Interviewer: What surface does this nanobody cover on its target, a bacterial KfrA N-terminal DNA-binding domain-containing protein?

The target sequence is: MSAVSLCKGYARRLVDAEVRKTGRPVKDCIGAVARRLREPHGSILALLYREPKDVRSRLAAVLAEEVERTVRAEIAGLENELLAVRHGVVRRDAREMAEIEAGIQGLKARLRPSAQRGGAA

The starting nanobody is: DVQLVESGGGLVQPGGSLRLSCAASGRTFSKYIMGWFRQAPGKEREFVVAIDERGNTIDAVSLEGRFTISRDNAKNTVYLQINSLRPEDTAVYYCASKRALVFIFIDEPSSYNYWGQGTLVTVSS

Structure prediction before any mutation:
Amino acid sequence: MSAVSLCKGYARRLVDAEVRKTGRPVKDCIGAVARRLREPHGSILALLYREPKDVRSRLAAVLAEEVERTVRAEIAGLENELLAVRHGVVRRDAREMAEIEAGIQGLKARLRPSAQRGGAA
Amino acid sequence: DVQLVESGGGLVQPGGSLRLSCAASGRTFSKYIMGWFRQAPGKEREFVVAIDERGNTIDAVSLEGRFTISRDNAKNTVYLQINSLRPEDTAVYYCASKRALVFIFIDEPSSYNYWGQGTLVTVSS
């Protein structure tokens, strides 16, 4: 997967999360994401709608870091939901529990790429 | 058990409009994100639009706002309004749902828990 294609996916995920958080139109959320990453609005826009030839290394790094942080926060939220059910704070039926568990597993799988880890020790 | 059933597909002229419906049964989906996907022959299933439990919508930016989603929680039904239809919009359209607590990856089919069987939209020139 090219760096441009990977960063397009990251930008999409961050914009989608911003829409959910704020309820604002997609174009406003693109601007908000760009401001949060301290990147030009046009850089995010280009990733979503165009096929730029390359991606600046800072933009690629901040996108990847922010996506990982967002995914870890969502996992933590789902794990807290499981704890609340275990402790009797909330009630969930078996189907709802399976949905939450599948969500956790799917998110964790996205944090563990199959790339080999080369270690120097 | 949980079922999603799409309806409203058919043959339409370019430039026309169409409204698809997705009725849910077996579970109230007021707490779910509801989405529409489509799959043209020989292509992968692609994200069209989604609506969350609060009514916020997220669309595929490449579709230029021609696709509008709405929900009626009292009828447990989700709608897709398709305007300015083009031949490239020809596809099987799928309704899908996912739990609202699992928001990330809303545009990925693998993140959705339940799927309808699809309704065919054909746009002929």

Designer: A mostly helical surface, where charged side chains surround hydrophobic ones such as L78 and L107. Numbering is sequential along each chain, with no antibody scheme. All structures and binding changes here come from computation rather than lab measurement.

Interviewer: Each mutant is made from the best design so far, the template. Where does K to R at position 31 stand against the start?

Designer: Ahead in predicted binding, so it becomes the template. In CDR1, lysine sits near the target's similarly charged R92. Arginine keeps that neighbour but adds a salt bridge to target E96, which may account for the gain.

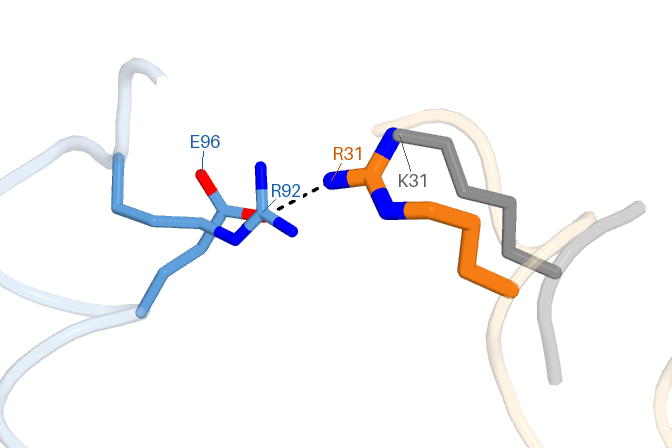
K to R at position 31 beside target R92 and E96, with the old side chain gray, the new one orange and target residues blue. Dashes in these pictures mark polar contacts in a single prediction; the text goes by what most predictions agree on, which may be fewer bonds.

Interviewer: Which way does affinity move with R to K at position 99?

Designer: Sharply downward, in the prediction. This CDR3 arginine forms salt bridges with target E81 and E99 and lies against I100. Lysine gives those up and pairs only with target E96. Arginine's broader charged tip probably serves this acidic patch better.

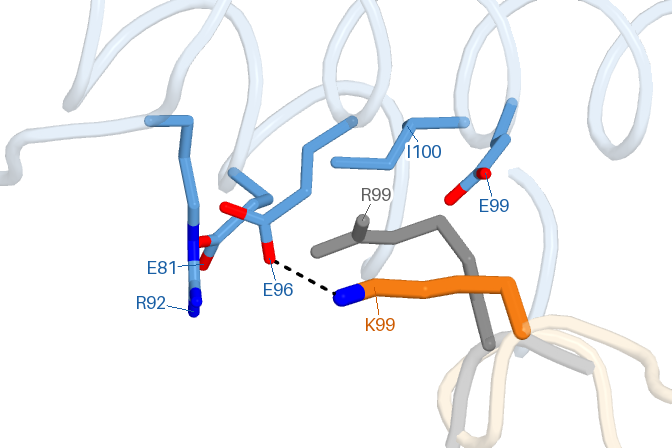
R to K at position 99, with target E81, E96, E99 and I100.

Interviewer: Where does V to T at position 102 land?

Designer: Above the template in predicted binding, and it is carried forward. In CDR3, valine touches target L78 and L107. Threonine has a similar shape, but its hydroxyl allows a hydrogen bond to target E74. That seems to outweigh the losses, including binder F103's backbone bond to the same glutamate.

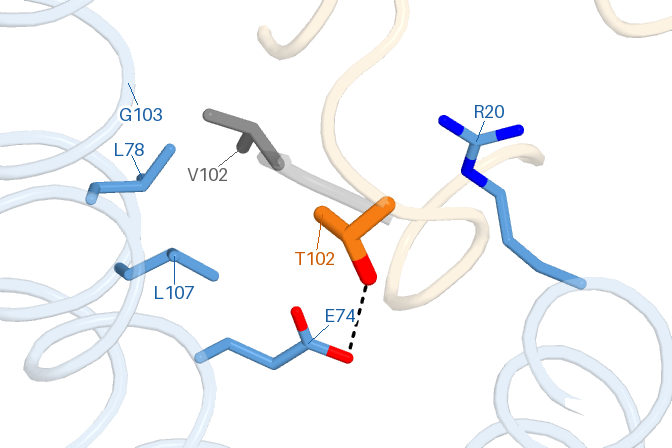
V to T at position 102, with target E74, L78 and L107.

Interviewer: Is the binder improved by T to L at position 102?

Designer: It appears not; predicted binding worsens greatly. Leucine reaches target L78, G103 and L107 but cannot hydrogen-bond to E74. Extra hydrophobic contact apparently does not compensate for losing a compact polar side chain.

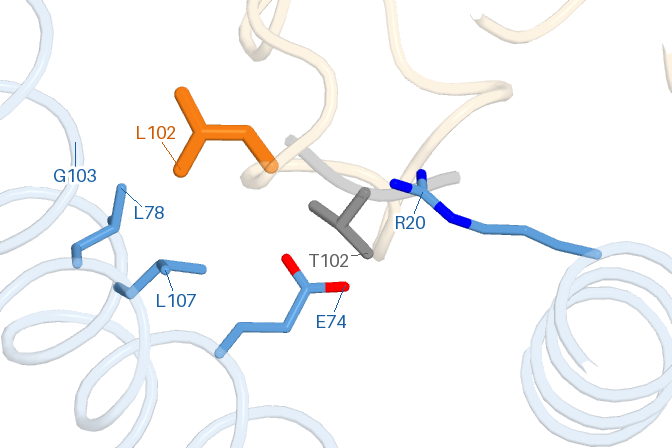
T to L at position 102, with target E74, L78, G103 and L107.

Interviewer: True or false: Y to S at position 32 would boost affinity.

Designer: False; predicted affinity goes down. The CDR1 tyrosine rests against target E99 and hydrogen-bonds to it. Serine, probably too short to reach, makes no lasting contact. Binder R27 also loses its salt bridge to target D93.

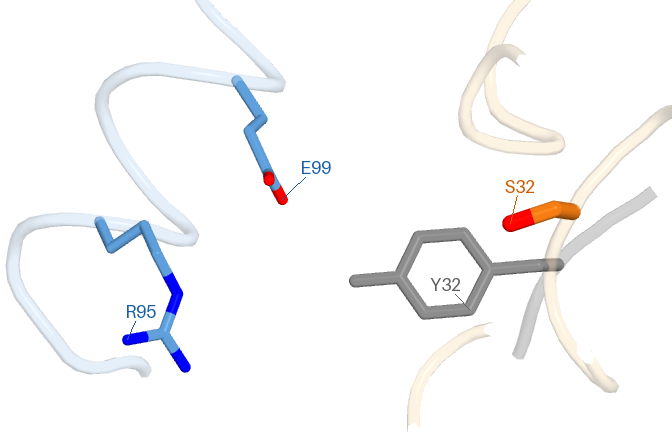
Y to S at position 32, with target R95 and E99.

Interviewer: Where does T to W at position 102 stand?

Designer: Far behind the template, as modelled. Tryptophan spreads across target E74, L78, G103 and L107 without threonine's hydrogen bond. Meanwhile binder R99 loses target E81 and I100, suggesting that the bulky ring disturbs the rest of CDR3.

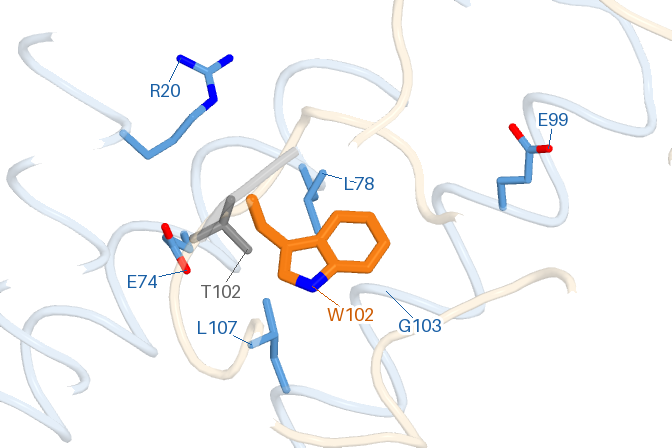
T to W at position 102, with target E74, L78, G103 and L107.

Interviewer: Which direction does affinity take with R to H at position 31?

Designer: Downward, by prediction. Histidine only grazes target R92, and the salt bridge to E96 disappears. Shorter and mostly uncharged, it is probably a poor partner for that glutamate.

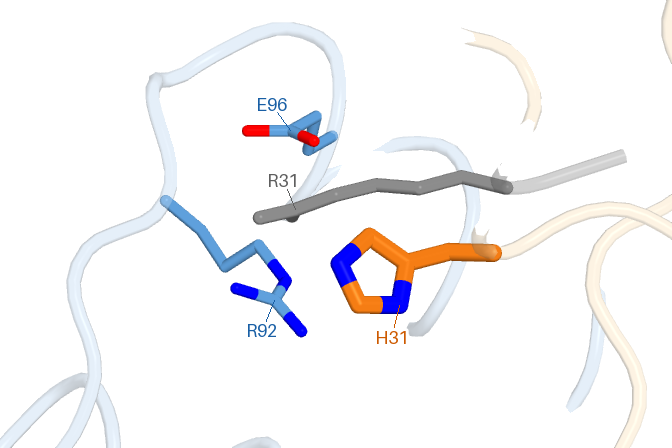
R to H at position 31, with target R92 and E96.

Interviewer: Where does Y to R at position 32 land?

Designer: Far below the template in predicted binding. Arginine replaces the ring's contacts with a salt bridge to target E99, but binder R99 loses its bridge to target E96. Another positive charge may crowd a patch already served by the binder's arginines.

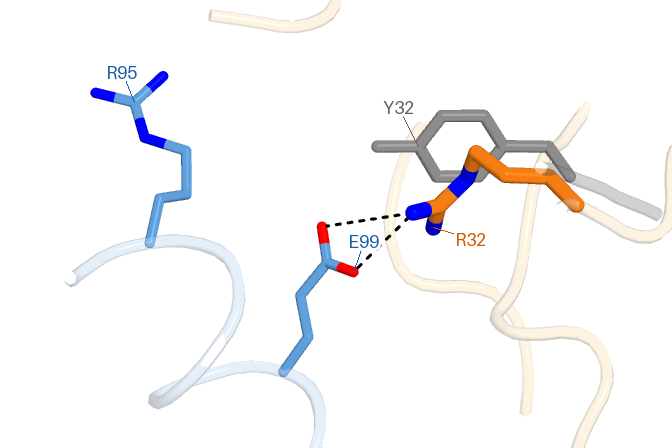
Y to R at position 32, with target R95 and E99.

Interviewer: Does D to Y at position 107 improve the binder?

Designer: It appears not; binding is predicted to be much worse. This CDR3 aspartate forms a salt bridge with target R13, which a bulky, neutral tyrosine cannot do. The mutant has no reliable modelled placement, so its new contacts are unknown.

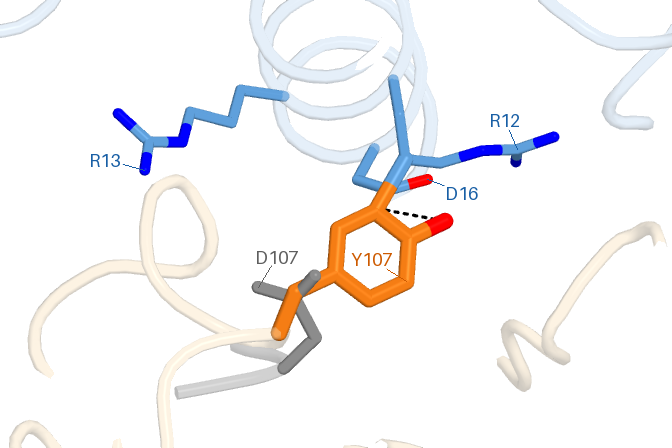
D to Y at position 107, with target R12, R13 and D16.

Interviewer: True or false: R to Y at position 31 would raise affinity.

Designer: False; computed affinity drops steeply. Tyrosine loses the bridge to target E96 and finds no stable partner. Together with histidine, it suggests that this position needs a positive charge.

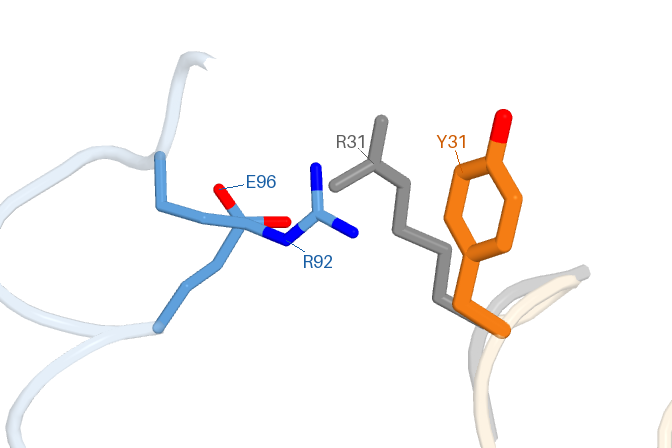
R to Y at position 31, with target R92 and E96.

Interviewer: How does T to N at position 102 compare with the template?

Designer: It is predicted to fall far behind. Yet asparagine, like threonine, touches target E74 and hydrogen-bonds to it, so the contacts do not explain the result. The bond alone is evidently insufficient; perhaps threonine's compact, branched shape helps set the loop.

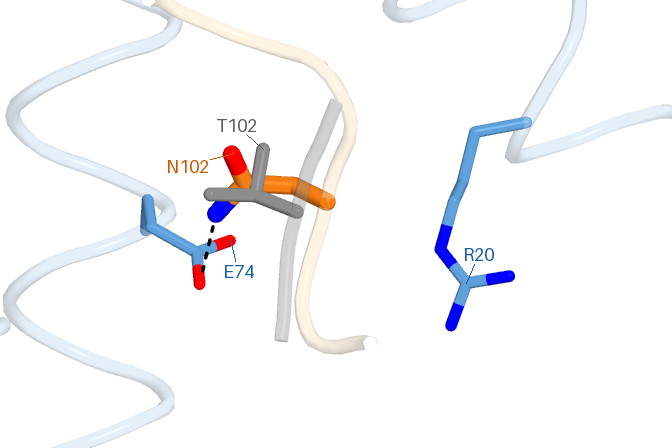
T to N at position 102, with target R20 and E74.

Interviewer: Which way does affinity go with F to I at position 103?

Designer: Steeply downward, in the model. The CDR3 phenylalanine lies across target D16, V19 and R20. Isoleucine keeps D16 and R20 but trades V19 for A17. That modest shift hardly explains the drop, though a flat ring may cover this helix better.

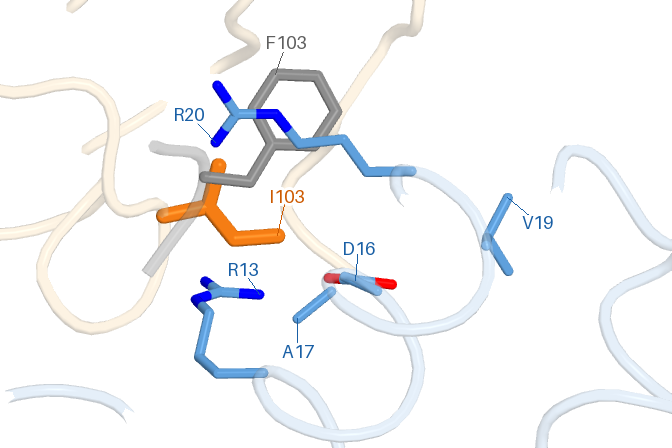
F to I at position 103, with target D16, A17, V19 and R20.

Interviewer: Where does I to E at position 33 land?

Designer: Far below the template, by prediction. The CDR1 isoleucine only brushes target R20, whereas glutamate forms a salt bridge with it. But binder E53 loses its own bridge to R20, and binder R99 leaves target I100. The new acid seems to compete for an arginine that already has partners.

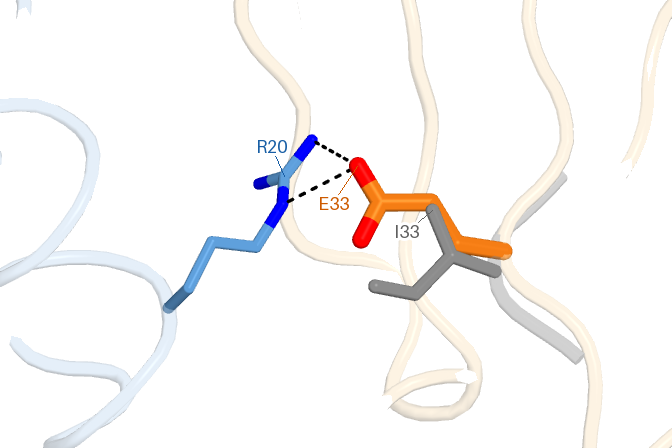
I to E at position 33, with target R20.

Interviewer: Is the binder improved by Y to F at position 32?

Designer: It appears not; predicted binding is about the same, so tyrosine stays. Phenylalanine loses the hydrogen bond and scarcely meets target E99, while binder R27 switches its salt bridge from target D93 to E99. Given serine and arginine, the ring seems to matter more than the hydroxyl.

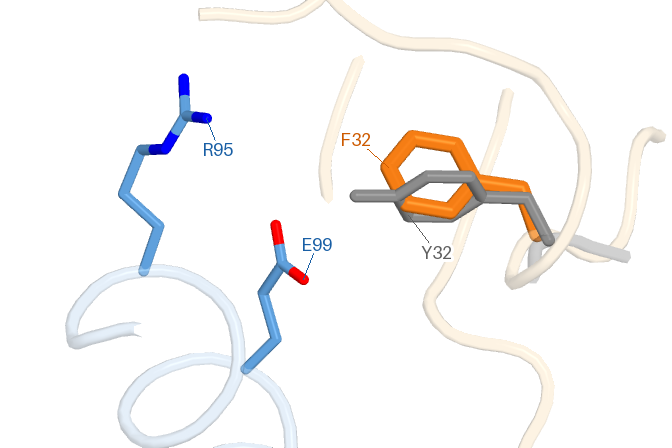
Y to F at position 32, with target R95 and E99.

Interviewer: True or false: I to L at position 58 would boost affinity.

Designer: False; modelled affinity goes down. In CDR2, isoleucine touches target D16 and V19, while leucine keeps only D16. Farther off, binder Y32 loses target E99 and binder R99 loses E81. The different branching may shift how the whole nanobody sits.

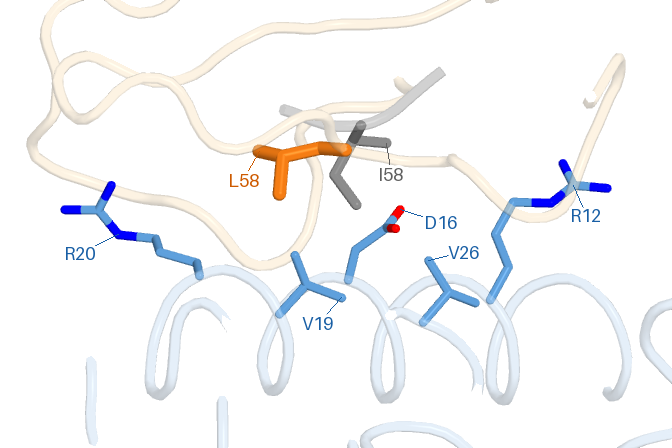
I to L at position 58, with target D16 and V19.

Interviewer: Where does R to K at position 31 stand?

Designer: About level in predicted binding, so arginine stays. Both sit near target R92, and lysine now makes the E96 salt bridge it lacked in the starting design. In this template, either long, positive side chain appears to serve.

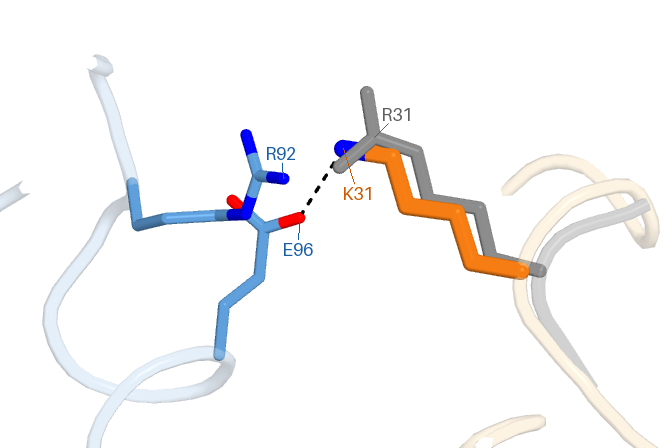
R to K at position 31, with target R92 and E96.

Interviewer: Which direction does affinity move with I to L at position 104?

Designer: Upward, by prediction, and the substitution is kept. In CDR3, isoleucine touches target R13 and T70. Leucine adds A17, V71, E74 and L107, probably because branching farther from the backbone fills the space between these helices better. Binder S111 gains a hydrogen bond to target R110, although binder T102 no longer rests against target E74.

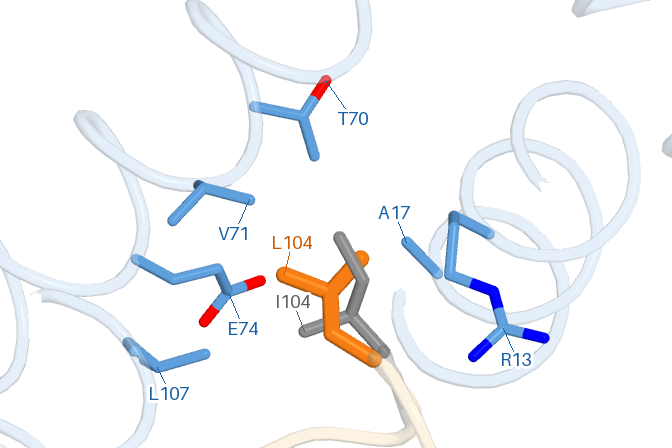
I to L at position 104, with target R13, A17, T70, V71, E74 and L107.

Interviewer: Which design comes out best overall?

Designer: The one carrying K to R at position 31, V to T at position 102 and I to L at position 104. It is predicted to bind far better than the start, with a confidently modelled interface.

Its sequence is: DVQLVESGGGLVQPGGSLRLSCAASGRTFSRYIMGWFRQAPGKEREFVVAIDERGNTIDAVSLEGRFTISRDNAKNTVYLQINSLRPEDTAVYYCASKRALTFLFIDEPSSYNYWGQGTLVTVSS

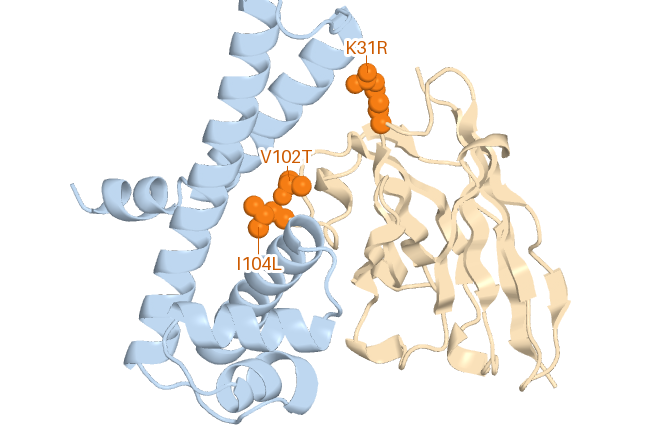
The whole final complex, with the target pale blue, the binder pale orange and side chains that differ from the start as orange spheres.

Interviewer: What does this target want from a binder?

Designer: The predictions favor a hydrophobic CDR3 core: a ring at binder position 103 over target V19 and R20, leucine at 104 between the helices, and F105 against target V71 and L107. Isoleucine at binder position 58 also covers target V19.

Around that core, they favor matched charges. Arginine at binder position 99 and arginine or lysine at 31 face the target's acidic E96 and E99 patch, with an aromatic ring at 32. Binder D107 and E108 meet target R12, R13 and R110, while binder D52 and E53 pair with target R20. Threonine is preferred at binder position 102, though it has no steady target contact in the final model.

They disfavor larger side chains at binder position 102, removing the charge at 31 or 107, swapping arginine for lysine at 99, and adding charge at 32 or 33, where a new salt bridge comes with the loss of an existing one.